# Mutations at the interface of a minibinder and a lipocalin-like protein

The surface covered by the binder was made up mostly of β-strands, where threonines and branched hydrophobic residues lay among scattered charges. It belonged to the target, a lipocalin-like domain-containing protein from Bacteroidota, and the binder was a 92-residue minibinder.

Target sequence: MKTLLAGFAVAIAALACTNGSAEQSTTTPALVGTWQLQRGTLIEKGDTTVTDYTKKVSFIKIINDTHFAFMQHDLNKGADSTAVFVAGGGRYELNGNQYTEHLEYCNDRQWEGHDFTFTITLKGDTLVQQGVEKIEKAGIDRLNIEQYVRVKP

Starting binder sequence: NADTVKLTDPAEALDVFIEIAEFTGNEDLKELLEEMKDYVEELEDEDDDDEDSEDRLEFVSKSAEYIVRKVLEDGGLDVEEARESFREAVAN

Predicted starting complex, target first:
């Protein structure tokens, strides 16, 4: 099987692009809102991990007309070794279904100053965001797939 | 911390990848992944002494992971050529 994997990878790299993402019309007003992260899938260096964000943590993303912001915290008030607090934000641009974040603020300072472009799929109250996050000097090179539901007022 | 699991079971991994292909509107990718999952199920149902079964399961799982990343990363994977390569590999 190792020979096929190597040959398969070469064939994929040498081939013309397939349009794996249909163009989806997304408008800035449709994207505006507060979004609650449900599931994250990371594909990095041959490993795939799935994270259920509906237990033990809460992660929201707030998008207004010009900016995005996200924050995550553990649901145990930071009381033990499982404590987590994550935050970041910046300006964004939306062109069709191509959503670019200018990550100007982040608690992990290595992420600051990088741009990340994602493909957005909006279906009703569900938002799926997918794209590569690459920061070579930090050793980060991963496909990140995030599923959100809209938080109602 | 959040409940994080590493996907090590090939059938479970393919279920996740099929769901992702559906959410992102990648029908050709979804169909290929479903074909790959059918092959995984055939391998798991085999009750013989095929010493290469675990290697084949690993091959399918890693191939699916690579395909998903390439399709979603830059849209640069020709899914039909990937399907033909997969079919040729499993026939041998």
């Amino acid at each position: 099987m190792k020979t096929l994997l190597a040959g398969f990878a070469v064939a994929i790299a040498a081939l013309a692009c397939t349009n794996g993402s249909a163009e989806q019309s997304t408008t800035t007003p449709a994207l505006v809102g507060t979004w609650q992260l449900q599931r994250g899938t990371l594909i990095e260096k041959g490993d795939t991990t799935v994270t259920d964000y509906t237990k033990k943590v809460s992660f929201i993303k707030i998008i207004n007309d010009t900016h995005f912001a996200f924050m995550q915290h553990d649901l145990n008030k930071g009381a033990d070794s499982t404590a987590v607090f994550v935050a970041g934000g910046g300006r964004y641009e939306l062109n069709g279904n191509q959503y670019t974040e200018h990550l100007e603020y982040c608690n992990d300072r290595q992420w600051e100053g990088h741009d990340f472009t994602f493909t957005i799929t909006l279906k009703g109250d569900t938002l799926v965001q997918q794209g590569v996050e690459k920061i070579e000097k930090a050793g980060i090179d991963r496909l990140n797939i995030e599923q959100y539901v809209r938080v109602k007022p | 911390n959040a409940d994080t699991v590493k996907l090590t079971d090939p059938a479970e991994a393919l279920d996740v990848f099929i769901e992702i292909a559906e959410f992102t509107g990648n029908e050709d990718l979804k169909e290929l992944l479903e074909e790959m999952k059918d092959y995984v199920e055939e391998l798991e149902d085999e009750d013989d002494d095929d010493e290469d079964s675990e290697d084949r399961l690993e091959f399918v799982s890693k191939s699916a992971e690579y395909i998903v990343r390439k399709v979603l990363e830059d849209g640069g994977l020709d899914v039909e050529e990937a399907r033909e390569s997969f079919r040729e590999a499993v026939a041998n």

In the starting complex, binder residues Asp3, Val5 and Leu7 formed backbone hydrogen bonds with target Asp52, Val50 and Thr48, respectively, extending the target's sheet. The binder's first helix lay across target Thr41, Val128 and Ile145, and its third helix covered target Ile43, Gln130 and Leu143.

All complexes described here were modeled, and every binding outcome is a prediction drawn from those models, not a measurement. Each variant was made from, and compared with, the best design up to that point, called the template. All mutations were in the binder.

## The third helix and the end of the paired strand

Glu65Ser was predicted to stabilize the complex. The glutamate, in the third helix, had pressed against target Ile43, Gly46 and Asp47 and hydrogen-bonded to Thr48, whereas serine only grazed Ile43, Gly46 and Thr48. Since the variant improved despite losing those bonds, the glutamate may have been too bulky for the site, or poorly placed beside the negative charge of Asp47. Ser65 entered the template.

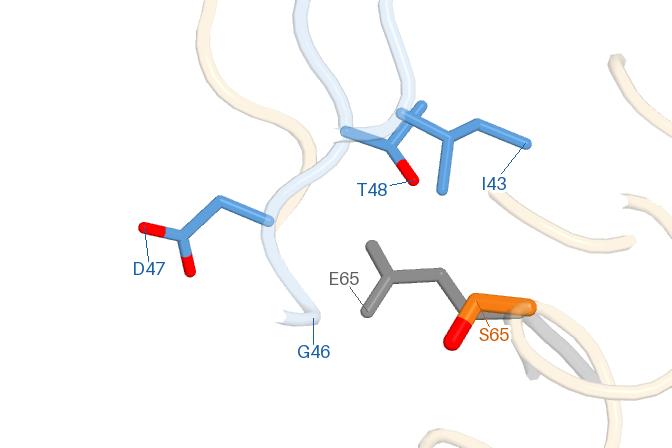
Glu65Ser beside target Ile43, Gly46, Asp47 and Thr48, with the old side chain in gray, the new one in orange and target residues in blue. Dashes in these pictures mark polar contacts in a single prediction; the text counts only contacts that most of the models share.

Leu7Ile scored level with the template and was not retained. In the loop just after the binder's strand, both isomers made the backbone hydrogen bond to target Thr48 and rested against Thr48 and Val50. Moving the branch point of the side chain apparently mattered little.

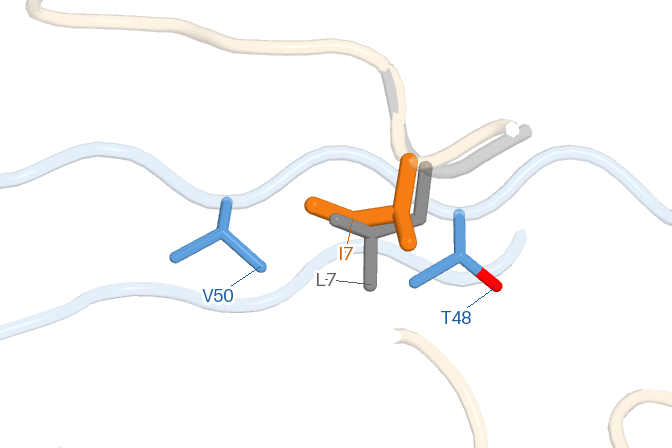
Leu7Ile next to target Thr48 and Val50.

## The helices across the target sheet

Val16Glu/Leu72Tyr was predicted to boost binding. In the first helix, Glu16 kept the valine's contact with target Val50 and added a salt bridge to Arg39 and a hydrogen bond to Thr41. Meanwhile, binder Glu19 gave up its own bridge to Arg39, and binder Ile20 lost touch with Thr41. In the third helix, Tyr72 lay against target Gln130 and Leu143, as the leucine had. Both the new polar bonds and the broader aromatic surface were plausible contributors, but this variant could not separate them. The pair was carried forward.

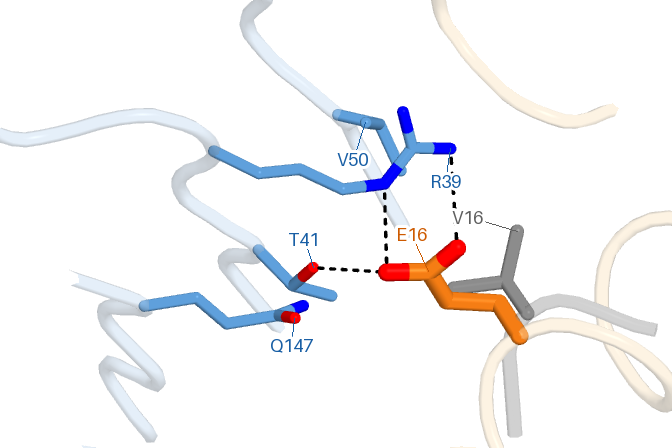
Val16Glu among target Arg39, Thr41, Val50 and Gln147.

Thr24Val/Ser61Gly/Val68Leu scored above that template. Thr24, in the first helix, had only skimmed target Thr121, Val128 and Gln130; valine, with a methyl in place of the hydroxyl, settled against Thr121 and Val128. In the third helix, Leu68 preserved the contact with target Ile43 and also reached Leu143, while position 61 had no persistent target contact as either serine or glycine. Binder Tyr72 gained a contact with target Thr119 and a hydrogen bond to Gln130. Closer hydrophobic packing was a reasonable explanation, although no mutation could be credited alone. All three joined the template.

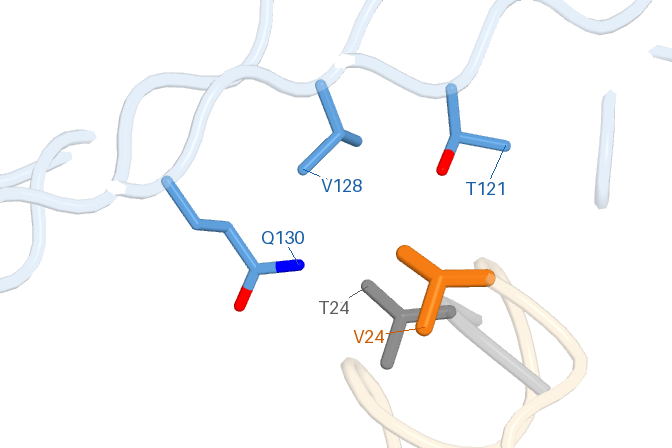
Val24 from Thr24Val, shown with target Thr121, Val128 and Gln130.

Ser65Trp was predicted to destabilize the complex severely and was discarded. Serine in this template touched target Gly46, while the indole spread over Ile43, Lys45 and Gly46. Binder Leu68 lost Ile43, binder Phe23 lost target Thr121, and binder Arg69 came near the like charge of target Lys134. The large ring probably wedged the helices away from their contacts, which agreed with the earlier preference for serine over glutamate.

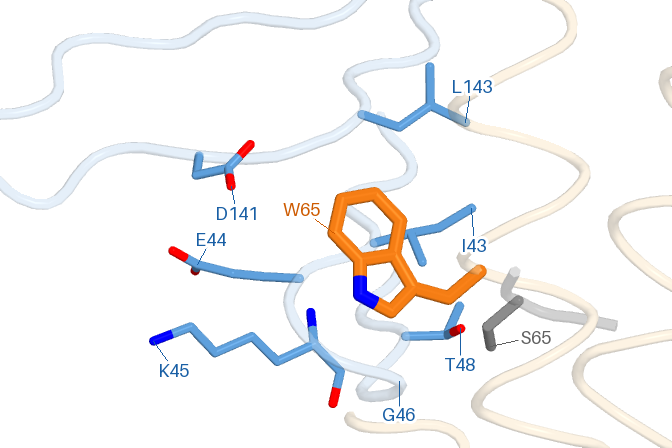
Ser65Trp near target Ile43, Glu44, Lys45, Gly46 and Thr48.

## The binder's N-terminus

Asp3Glu was predicted to be harmless but offered no gain, so Asp3 stayed. Both residues in this strand position formed the backbone hydrogen bond to target Asp52 and a salt bridge to Lys56. The longer glutamate also touched target Lys55 but brought its charge close to Asp52, and these effects may have canceled.

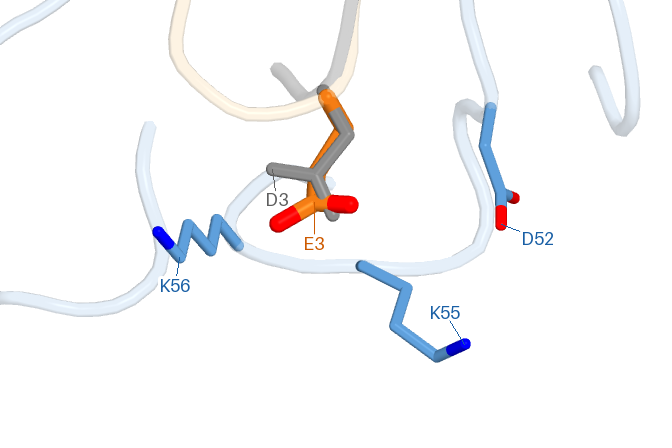
Asp3Glu with target Asp52, Lys55 and Lys56.

Ala2Pro scored neither above nor below the template and was not adopted. Alanine had rested on target Val57, whereas proline merely brushed Lys56. The binder shifted on the target, and its Asp3 lost the salt bridge to Lys56, suggesting that these terminal contacts contributed little.

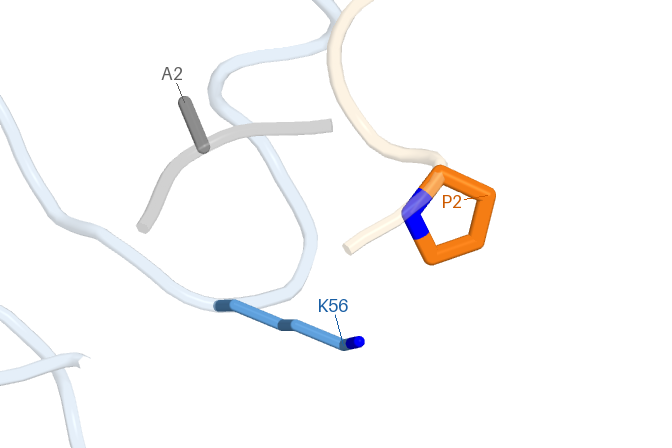
Ala2Pro near target Lys56, with the old binder superimposed on the new pose.

## The third helix at the target's turn

Ala2Pro/Ser65Trp/Arg69Lys was predicted to diminish binding sharply. Pro2 met target Lys56 instead of Val57, and Trp65 extended along target Ile43, Glu44, Lys45 and Gly46. Lys69, in the third helix, kept the arginine's salt bridge to target Asp141 but not its contact with Val132. Binder Ala13 and Phe17 picked up contacts, yet binder Phe23 lost target Thr121, Leu68 lost target Leu143, and the bridge from binder Asp3 broke again. Tryptophan was the likeliest cause, having been damaging by itself. None of the mutations was kept.

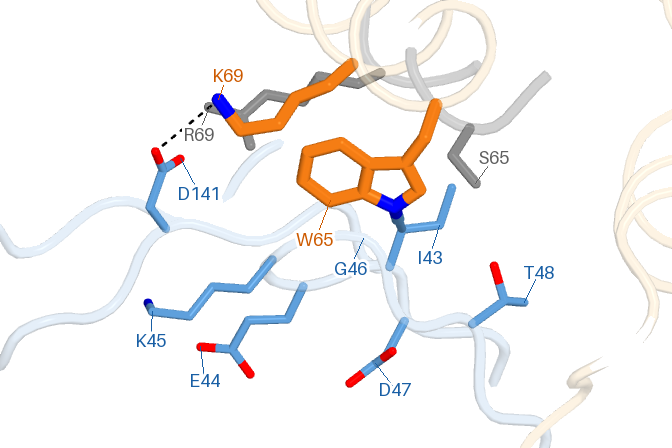
Ser65Trp and Arg69Lys with target Ile43, Glu44, Lys45, Gly46 and Asp141.

Ser65Trp/Arg69Lys scored far below the template and was rejected. Trp65 again covered target Ile43 through Gly46, while Lys69 retained both the Val132 contact and the Asp141 salt bridge. The binder moved, separating its Phe23 from target Thr121 and its Leu68 from target Leu143. The penalty thus persisted without the proline, and shortening the nearby basic residue did not offset it.

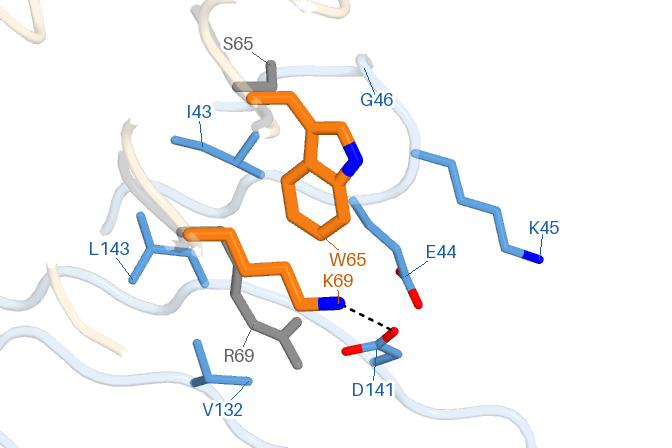
Ser65Trp and Arg69Lys with target Ile43, Gly46, Val132 and Asp141, the old binder overlaid on the new pose.

## The paired strand and the first helix

Val5Phe/Phe23Val left predicted binding essentially unchanged and was set aside. Phe5 maintained the backbone hydrogen bond to target Val50 and added side-chain contact with it. Val23, in the first helix, preserved a hydrogen bond from its backbone to target Lys123 but surrendered the ring's packing against Thr121, Lys123, Thr126 and Val128. Either a gain at one site balanced a loss at the other, or neither side chain mattered much.

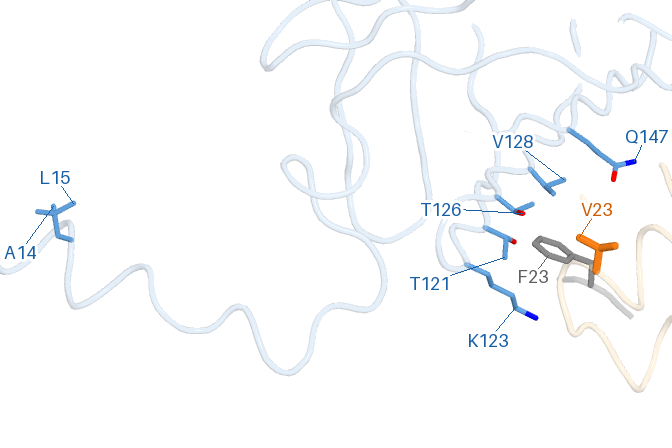
Phe23Val facing target Thr121, Lys123, Thr126 and Val128.

Leu7Ile, repeated on the current template, was again predicted to be neutral, and leucine remained. Isoleucine kept the backbone bond to target Thr48 and the contact with Val50, though it no longer leaned on Thr48. That small loss of packing had no evident cost.

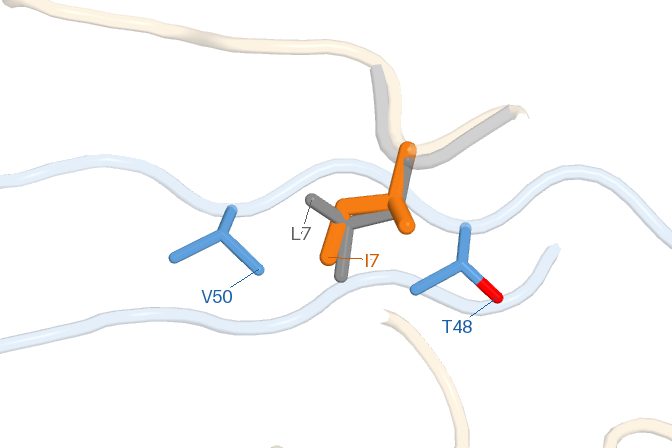
Leu7Ile alongside target Thr48 and Val50.

Val5Thr was predicted neither to stabilize nor to destabilize the complex and was not taken up. Threonine, β-branched like valine and well suited to a strand, made the same backbone hydrogen bond to target Val50. This position appeared to act mainly through its main chain.

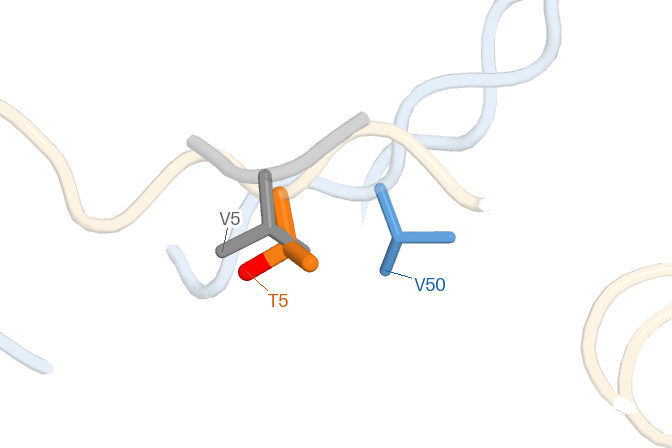
Val5Thr opposite target Val50.

Ala2Pro/Phe17Leu/Asp74Asn was predicted to be very harmful. Pro2 again traded target Val57 for Lys56. In the first helix, Phe17 had spanned target Ile43 and Thr48, but leucine reached only Ile43, and binder Ala13 now touched Thr48. Loop position 74 made no lasting target contact before or after. The binder repositioned, losing its Asp3 salt bridge and the contacts of Phe23 with target Thr121 and Leu68 with target Ile43, while its Arg69 approached target Lys134. Because Ala2Pro alone had been tolerated, removal of the Phe17 ring was the leading suspect, although an indirect effect of Asp74Asn could not be excluded. The template was unchanged.

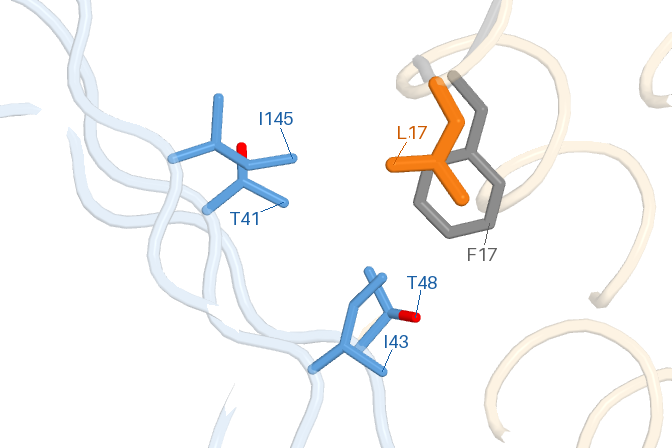
Phe17Leu among target Thr41, Ile43, Thr48 and Ile145.

## Charged contacts of the helices

Glu16Val/Arg69Lys scored on a par with the template and was not kept. Val16 lost the salt bridge to target Arg39 and the hydrogen bond to Thr41, only grazing those residues and Val50. The binder shifted, and its Glu19 resumed the bridge to Arg39, which may have compensated. Lys69 held target Asp141 and Val132 and added Leu143, while binder Glu73 drew near the like charge of Asp141. The result hinted that Tyr72 had mattered more than Glu16 in their earlier joint gain, without establishing it.

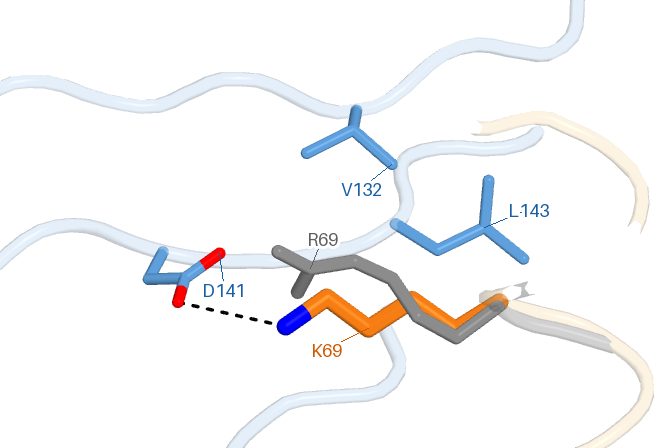
Arg69Lys with target Val132, Asp141 and Leu143, after superposition of the old binder on the new pose.

Arg69Lys alone made no appreciable difference to predicted binding, and arginine was retained. Lysine preserved the salt bridge to target Asp141 and the contact with Val132, and also lay against Arg142 and Leu143. Binder Glu73 again approached Asp141. Either long, positively charged side chain seemed adequate here.

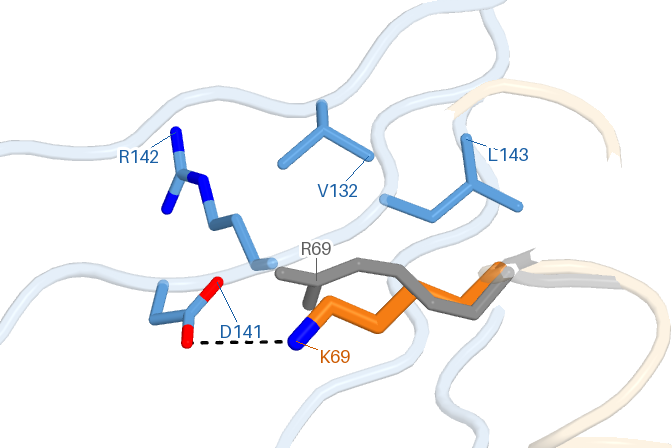
Arg69Lys beside target Val132, Asp141, Arg142 and Leu143.

## The assembled interface

The best design carried Val16Glu/Thr24Val/Ser61Gly/Glu65Ser/Val68Leu/Leu72Tyr. It scored far above the starting binder, and its interface was predicted with confidence.

Final binder sequence: NADTVKLTDPAEALDEFIEIAEFVGNEDLKELLEEMKDYVEELEDEDDDDEDSEDRLEFVGKSASYILRKVYEDGGLDVEEARESFREAVAN

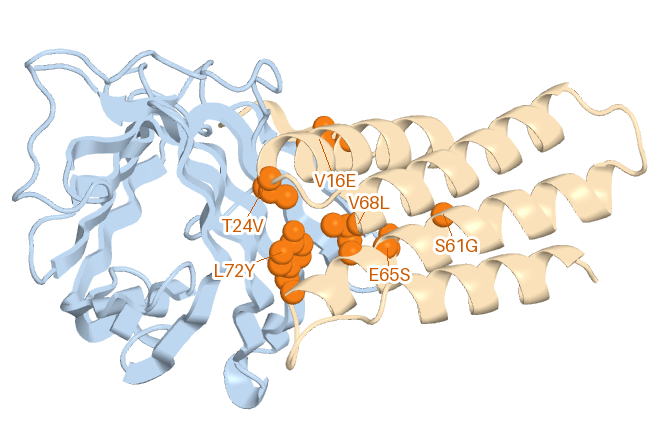
The whole final complex, with the target in pale blue, the binder in pale orange and side chains that differ from the start as orange spheres.

The predictions favored a binder that paired its strand with target Thr48, Val50 and Asp52 and seated its helices closely on the adjoining sheet. Binder positions 3, 5 and 7 supplied backbone hydrogen bonds and tolerated conservative side-chain changes. The favored helices placed hydrophobic residues on the sheet: Phe17 against target Ile43 and Thr48, Val24 against Thr121 and Val128, Leu68 against Ile43 and Leu143, and Tyr72 against Thr119 and Gln130, though each was changed only in combination. A basic residue at binder position 69 paired with target Asp141, and a glutamate at either 16 or 19 served target Arg39.

The clearest preference was for a small side chain at binder position 65, facing target Gly46. The models argued against glutamate and especially tryptophan there and, less certainly, against shrinking Phe17. Added contacts were not predicted to help when they came at the expense of the helices' packing on the sheet.